# An antibody Fv against a FeoA-like protein

The target was the ferrous iron transporter FeoA-like domain-containing protein from Staphylococcaceae.

Target sequence: MVHAANAEKGLTYKITSINFENTMLAHRLSALGFTIGSKIKVRQKFFMKGPCTLEMNGQCIGIRHCDACKIMLEQADA

Starting Fv, numbered sequentially along each chain: VH: QVQLVQSGAEVKKPGSSVKVSCKASGYTFTKYNINWVRQAPGQGLEWMGEIDPDDDVVYYNEKFKAKATITADKSTSTAYMELSSLRSEDTAVYYCARMNNGGRDDKDYWGQGTTVTVSS VL: DIQMTQSPSSLSASVGDRVTITCRASQDIEEFLNWYQQKPGKAPKLLIYYADRLESGVPSRFSGSGSGTDFTFTISSLQPEDIATYFCQQRFLTPYTFGGGTKVEIK

Predicted structure:
């Protein structure tokens, strides 16, 4: 299964689940439009399990590696 | 060794446009975003936007979206910012920068700045 | 947009003093906060990234702390070459806003 921490940079994905222990983070992402079914891209990843940058609708958000692992994705079809 | 070199100072009349260049060297240009930052005289720093040179996608600060056009040329490893319909309040130093996003291997590099002066 | 409120706007201290500058974010930005030093006529220089990580080549008298909304930047023993304006910047959510700056001077 693909998650935000192992997704290929620049491909479009659809969010299939978000399993945060921190419900405040989940609500913040939802308020920004990062919800199940939303299309996203991974814009920046760092080696050594650094934070990621996710993009949707022209806006970017920084996500800790451990949280990115909990955002499940499937590749979006054309 | 990493270096960002910007074009020289510009003096412009209101209503004209200016295109600032930022030539990158010492690293693979397409691997890192180029940010643009404004600093008006005696003022703080404002993030204007950034470009991913790999696919030319630009993320603008909405405050500057109608004013600025950010582009990149992979073949010359050069980023550009064009400011349109210049007004006196556009007088500022404009920086390009490769900025750290939280990773330890994500080194920070800045251009020397380009002063744009808009005077009537 | 996430507003960054930096305080104080200016301060004067003696060589050897401990200097403390704060930034408050209008929203939780986790640890996505950088600290910059800017000397007159020069581009900003990164000192601290990810709230508390020291950039390579930066003297150990500089440090950062904090998470969420409240962040602190400290110079443990102020040196004459530390006269500058200091800025925080959040990199959690675009637009990546800066604090208003703190001008540090020697008495």
């Amino acid at each position: 299964m693909v998650h935000a921490a192992n997704a290929e940079k620049g491909l479009t994905y659809k969010i299939t689940s978000i399993n945060f222990e921190n419900t405040m983070l989940a609500h913040r992402l939802s308020a920004l439009g990062f919800t199940i079914g939303s299309k996203i891209k991974v814009r920046q990843k760092f080696f050594m399990k650094g934070p990621c940058t996710l993009e949707m609708n022209g806006q970017c958000i920084g996500i800790r590696h451990c949280d990115a692992c909990k955002i499940m994705l499937e590749q979006a079809d054309a | 060794q990493v270096q960002l070199v910007q074009s020289g100072a510009e003096v412009k009349k209101p209503g004209s446009s200016v295109k600032v260049s930022c030539k990158a060297s010492g690293y693979t240009f397409t691997k890192y975003n180029i940010n643009w930052v404004r600093q008006a005289p005696g003022q703080g720093l404002e993030w204007m936007g950034e470009i991913d040179p790999d696919d030319d996608v630009v993320y603008y600060n909405e405050k500057f979206k109608a004013k600025a056009t950010i582009t990149a040329d992979k073949s010359t490893s050069t980023a550009y910012m064009e400011l349109s319909s210049l007004r006196s309040e556009d007088t500022a130093v404009y920086y390009c920068a490769r900025m750290n996003n939280g990773g330890r291997d994500d080194k920070d590099y800045w251009g020397q700045g380009t002063t744009v002066t808009v005077s009537s | 947009d996430i507003q960054m409120t930096q305080s104080p706007s200016s301060l004067s201290a003696s060589v050897g003093d401990r200097v403390t500058i704060t930034c408050r974010a209008s929203q939780d930005i986790e640890e996505f906060l950088n600290w910059y030093q800017q000397k007159p006529g020069k581009a900003p220089k990164l000192l601290i990234y990810y709230a508390d990580r020291l950039e390579s080549g930066v003297p150990s008298r500089f440090s950062g702390s904090g998470s969420g909304t409240d962040f602190t930047f400290t110079i443990s023993s102020l040196q004459p070459e530390d006269i500058a304006t200091y800025f925080c910047q959040q990199r959690f959510l675009t637009p990546y806003t800066f604090g208003g700056g703190t001008k540090v001077e020697i008495k």

Every structure and binding outcome here was predicted by computation, and none was measured.

## Light CDR3 and heavy CDR2

Light L93P ranked far below the starting design, which remained the parent. The leucine had rested against target L32, Q59 and I61, whereas the mutant could not be placed reliably on the target. Proline probably removed useful hydrophobic contact and distorted the loop.

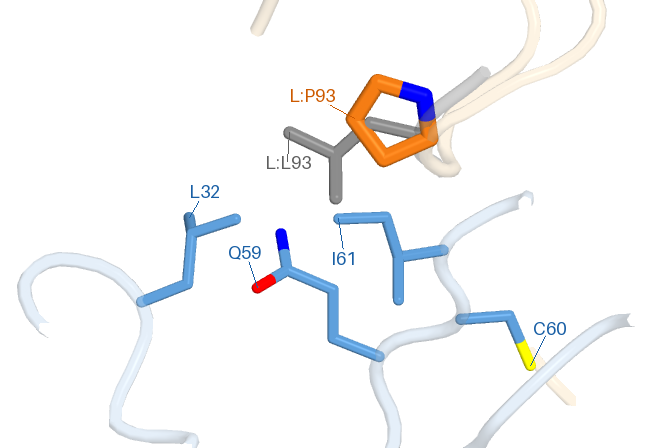
Light L93P overlaid on the parent's pose, with the old side chain gray, the new one orange, and target L32, Q59, C60 and I61 blue. Each close-up shows one of several predicted models, with close polar atoms joined by dashes; some don't hold up in repeat predictions, and the text doesn't count them.

Heavy Y59S was predicted to bind more tightly and became the parent. Tyrosine had touched target R43, E55, G58 and C60 and hydrogen-bonded to R43; serine only bonded to the G58 backbone. Heavy D55 gained a salt bridge to target K41, and light Q27 and Y50 reached target R28 and P51, although some packing on target F46 and Q59 disappeared. The smaller residue may have let the Fv settle more favorably.

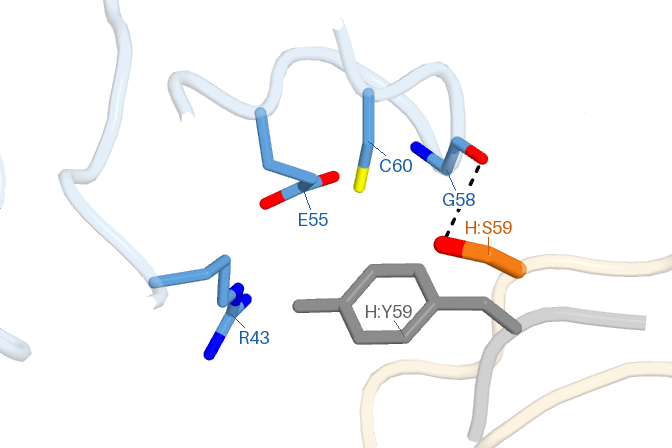
Heavy Y59S beside target R43, E55, G58 and C60.

Heavy D52L scored below this new parent. Leucine still lay against target R43 but could not keep the aspartate's salt bridge, suggesting that the charge mattered here.

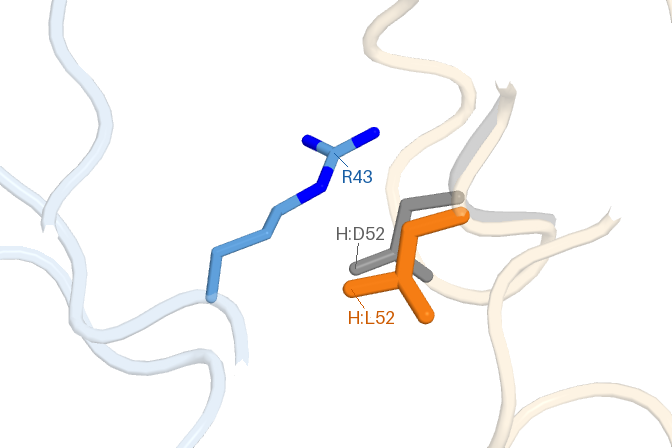
Heavy D52L beside target R43.

For light T94P, the predicted effect was strongly negative, and no dependable complex emerged. Threonine had hydrogen-bonded to target Q59 and C60 through both its backbone and its side chain. Proline has neither an amide hydrogen nor a hydroxyl, so it probably could not sustain that network.

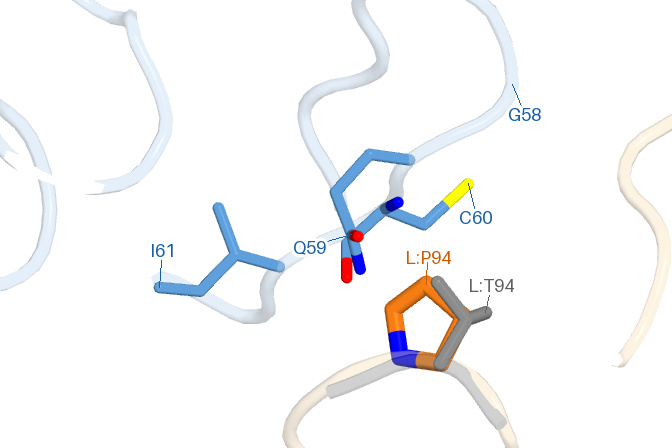
Light T94P overlaid on the parent's pose, near target G58, Q59, C60 and I61.

## The loops facing target Q44, R28 and G58

Heavy N101Y + light E31D ranked lower than the parent. The asparagine had contacted target Q44 and F46, but tyrosine kept only Q44. The shorter acid at light 31 preserved the salt bridge to target R64. Losing the F46 contact may have hurt, though neither substitution was tested alone.

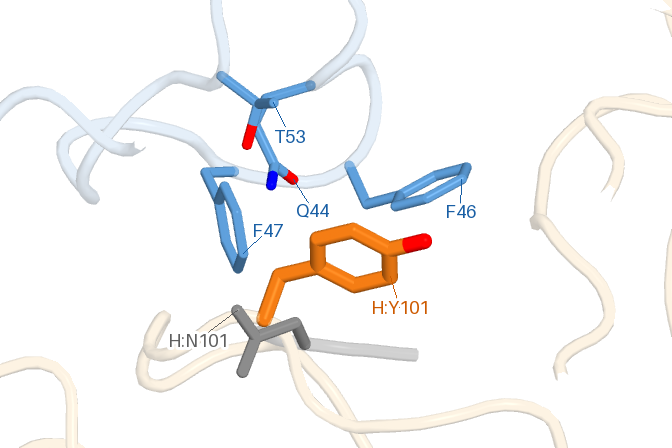
Heavy N101Y with target Q44, F46, F47 and T53.

Light F92Y was predicted to bind more weakly. Tyrosine retained the phenylalanine's packing against target R28, I61 and G62 and its backbone bond to G62, and it added a hydrogen bond to R28. These contacts did not explain the decline.

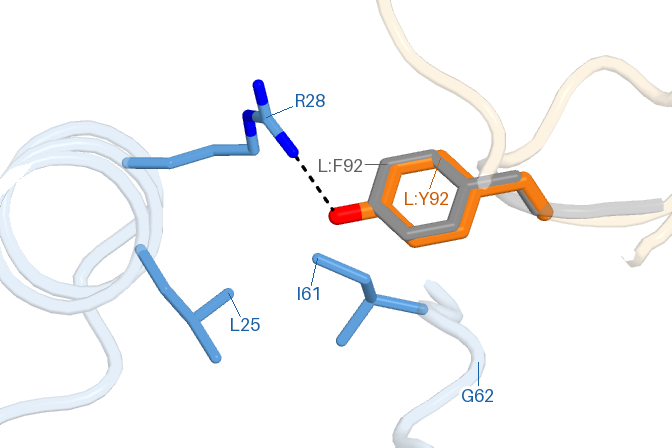
Light F92Y among target L25, R28, I61 and G62.

Heavy S59D scored far below the parent. Serine had bonded to the backbone of target G58, while the aspartate mutant had no trustworthy placement. A carboxylate cannot donate a hydrogen bond as a hydroxyl does, and nearby target E55 may also have repelled it.

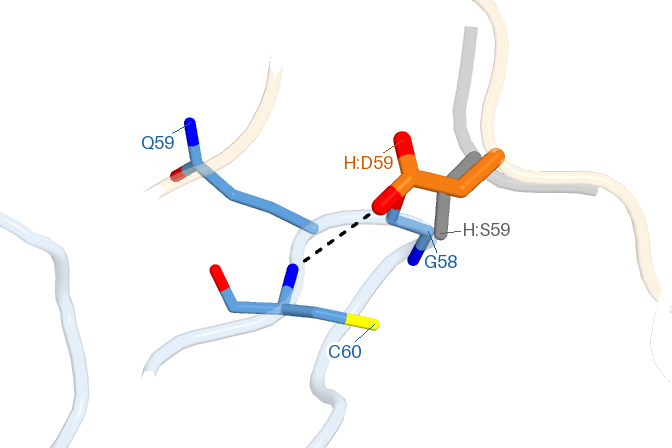
Heavy S59D near target G58, Q59 and C60.

Heavy S59A + heavy N100Q scored above the parent, and both substitutions were carried forward. Alanine gave up the serine's hydrogen bond and only grazed target G58 and C60. Heavy 100 made no lasting target contact before or after. Further along that loop, however, heavy D105 and D106 gained packing against target F46, and D105 bonded to the target F47 backbone. A better-seated heavy CDR3 was a plausible cause, but neither substitution could be credited separately.

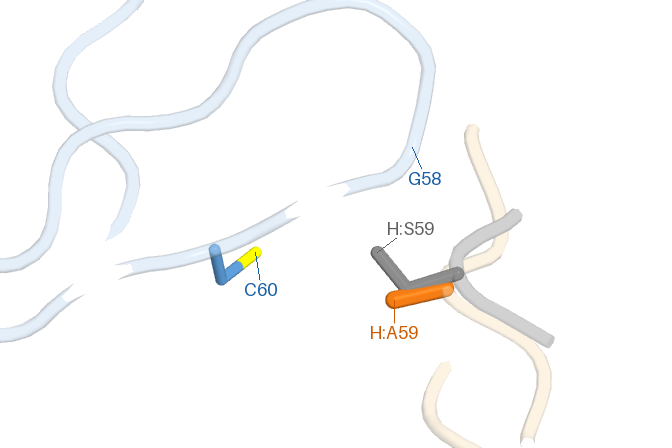
Heavy S59A near target G58 and C60.

## Around target F46 and P51

Light Y50D had a negative predicted effect relative to the new parent. The tyrosine had lain against target P51, which aspartate scarcely reached. Aromatic rings often pair well with proline, and a short, charged side chain was probably a poor replacement.

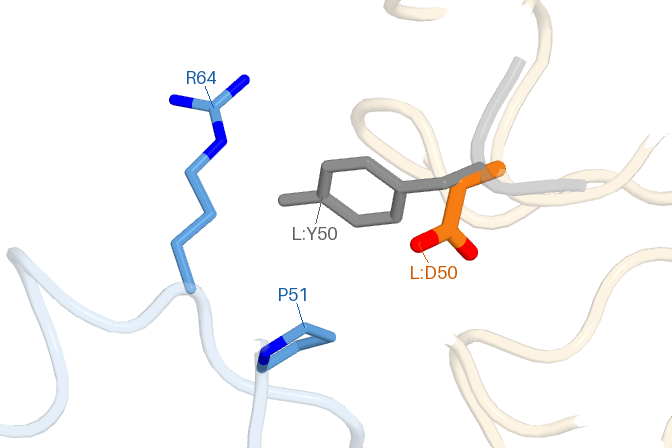
Light Y50D with target P51 and R64.

Heavy G103I ranked lower. Glycine had brushed target F46 and P51, and isoleucine made similarly faint contact with target K45 and F47. Heavy G102 gained a backbone bond to target F47, but heavy D105 and D106 lost their contacts with the target F46–F47 segment. The added bulk seemed to rearrange the loop.

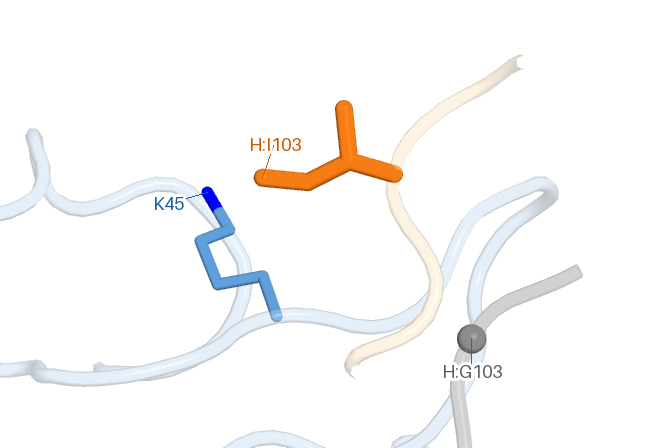
Heavy G103I near target K45, with the parent overlaid on the mutant's pose.

With heavy G103E + light Y50E, predicted binding weakened. Glutamate at light 50 maintained contact with target P51, while that at heavy 103 only skimmed target F47. Heavy D105 and D106 again let go of target F46–F47. This loss, shared by both replacements of heavy G103, suggested a need for glycine's flexibility, although the light substitution could also have contributed.

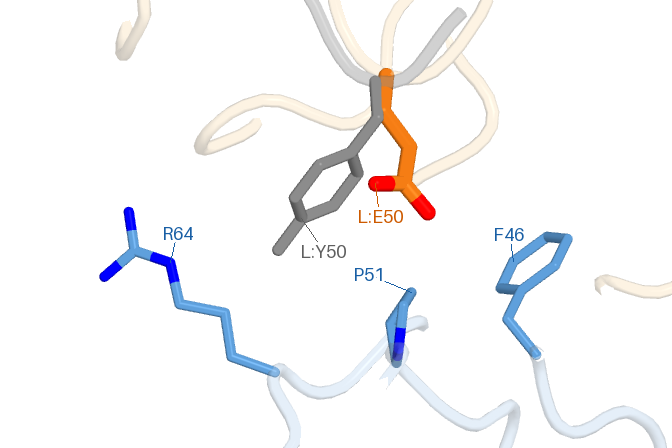
Light Y50E with target F46, P51 and R64.

## Across the target's strands

Heavy A59Y + heavy Q100H scored below the parent. Unlike alanine, the restored tyrosine hydrogen-bonded to target R43 and E55 and pressed against E55, G58 and C60. Heavy 100 still had no consistent partner. Meanwhile, heavy D52 lost packing against target R43, and light T94 lost a hydrogen bond to target Q59. A large residue at heavy 59 may have gained contacts at its neighbors' expense, though the histidine's part was unresolved.

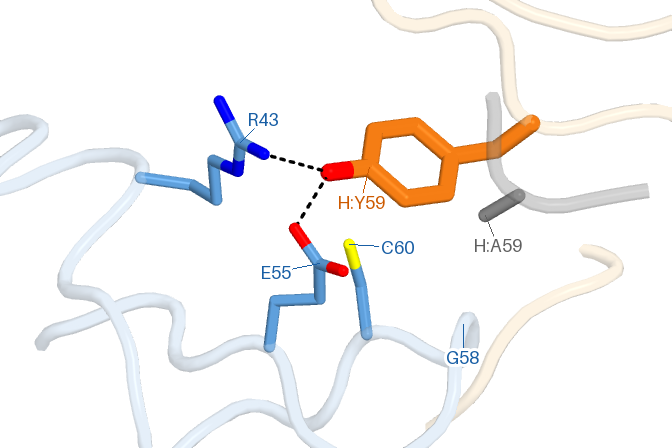
Heavy A59Y beside target R43, E55, G58 and C60.

Heavy G102L + light Y96T was predicted to bind much more weakly, leaving its position on the target uncertain. The glycine had been only marginally in touch with target F46 and P51, as had the tyrosine with target T53 and C60. Such faint contacts did not account for the large drop; either residue might have supported loop shape.

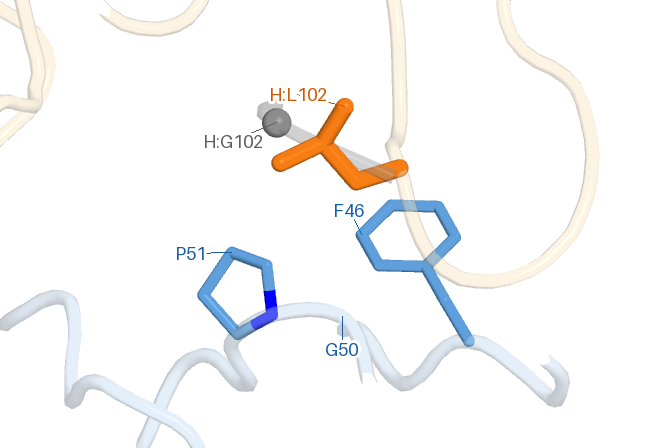
Heavy G102L overlaid on the parent's pose, near target F46, G50 and P51.

Heavy D52S + light F92N ranked far lower. Serine lost the salt bridges to target K9 and R43. Heavy D55 also lost its bridge to target R43, although heavy E50 formed one. Asparagine kept the backbone bond to target G62 and added hydrogen bonds to R28 and G62, but lacked the ring's packing against R28 and I61. The new polar contacts apparently did not compensate, and the cost could not be divided between the substitutions.

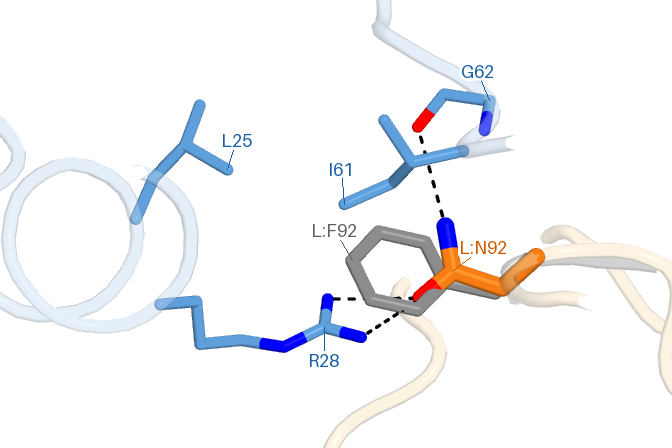
Light F92N among target L25, R28, I61 and G62.

## Light CDR1 and heavy CDR3

The predicted effect of light D28N was negative. Aspartate had made only glancing contact with target M24 and R28, whereas asparagine formed a backbone hydrogen bond with R28. Elsewhere, light R53 reached target F47, but heavy D105 and D106 lost their hold on target F46–F47. That distant loss may have outweighed the local gain.

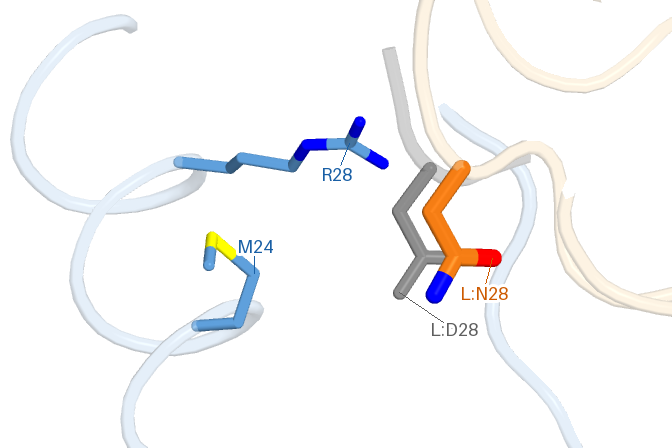
Light D28N near target M24 and R28.

Heavy G102I scored below the parent. Isoleucine packed against target F46, which glycine had hardly touched. In exchange, heavy N101 and D105 lost contact with that residue, and D105 lost its bond to the target F47 backbone. The new side chain appeared to displace its neighbors.

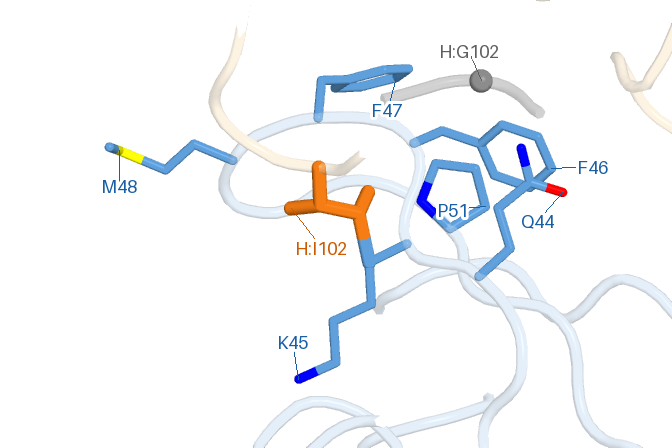
Heavy G102I near target Q44 through M48 and P51, with the parent overlaid on the mutant's pose.

## The whole interface

The best design came from the heavy S59A + heavy N100Q mutant. It ranked higher than the starting Fv, from which it differed by heavy Y59A + heavy N100Q, and its interface was predicted with confidence.

Final sequence: VH: QVQLVQSGAEVKKPGSSVKVSCKASGYTFTKYNINWVRQAPGQGLEWMGEIDPDDDVVAYNEKFKAKATITADKSTSTAYMELSSLRSEDTAVYYCARMQNGGRDDKDYWGQGTTVTVSS VL: DIQMTQSPSSLSASVGDRVTITCRASQDIEEFLNWYQQKPGKAPKLLIYYADRLESGVPSRFSGSGSGTDFTFTISSLQPEDIATYFCQQRFLTPYTFGGGTKVEIK

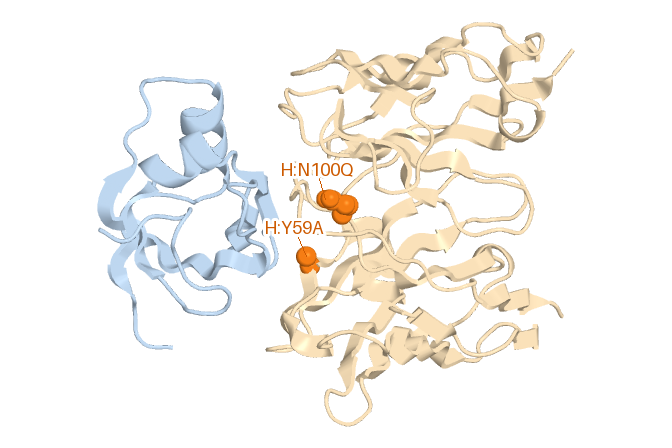
The final complex, with the target pale blue, the Fv pale orange, and the side chains of heavy A59 and Q100 as orange spheres.

The predictions favored a light CDR3 lying along the target strand from Q59 to G62. Light F92 and L93 supplied hydrophobic packing around target I61, while light F92 and T94 paired with the strand's backbone and the T94 hydroxyl added hydrogen bonds. Proline at light 93 or 94 was strongly disfavored, and phenylalanine was preferred to tyrosine at light 92.

Around that strand, the favored design matched acids to bases and rings to proline. Heavy D52 and D55 met target K9, K41 and R43, light E30 met target R64, and light F32 and Y50 covered target P51. Heavy 59 fared best when small and uncharged, as serine or as alanine together with heavy Q100, and aspartate there was strongly disfavored.

In heavy CDR3, the predictions favored glycine at 102 and 103, with heavy N101, D105 and D106 gathered around target F46. They argued against adding bulk at those glycines, and against gaining a local contact at the cost of established ones elsewhere.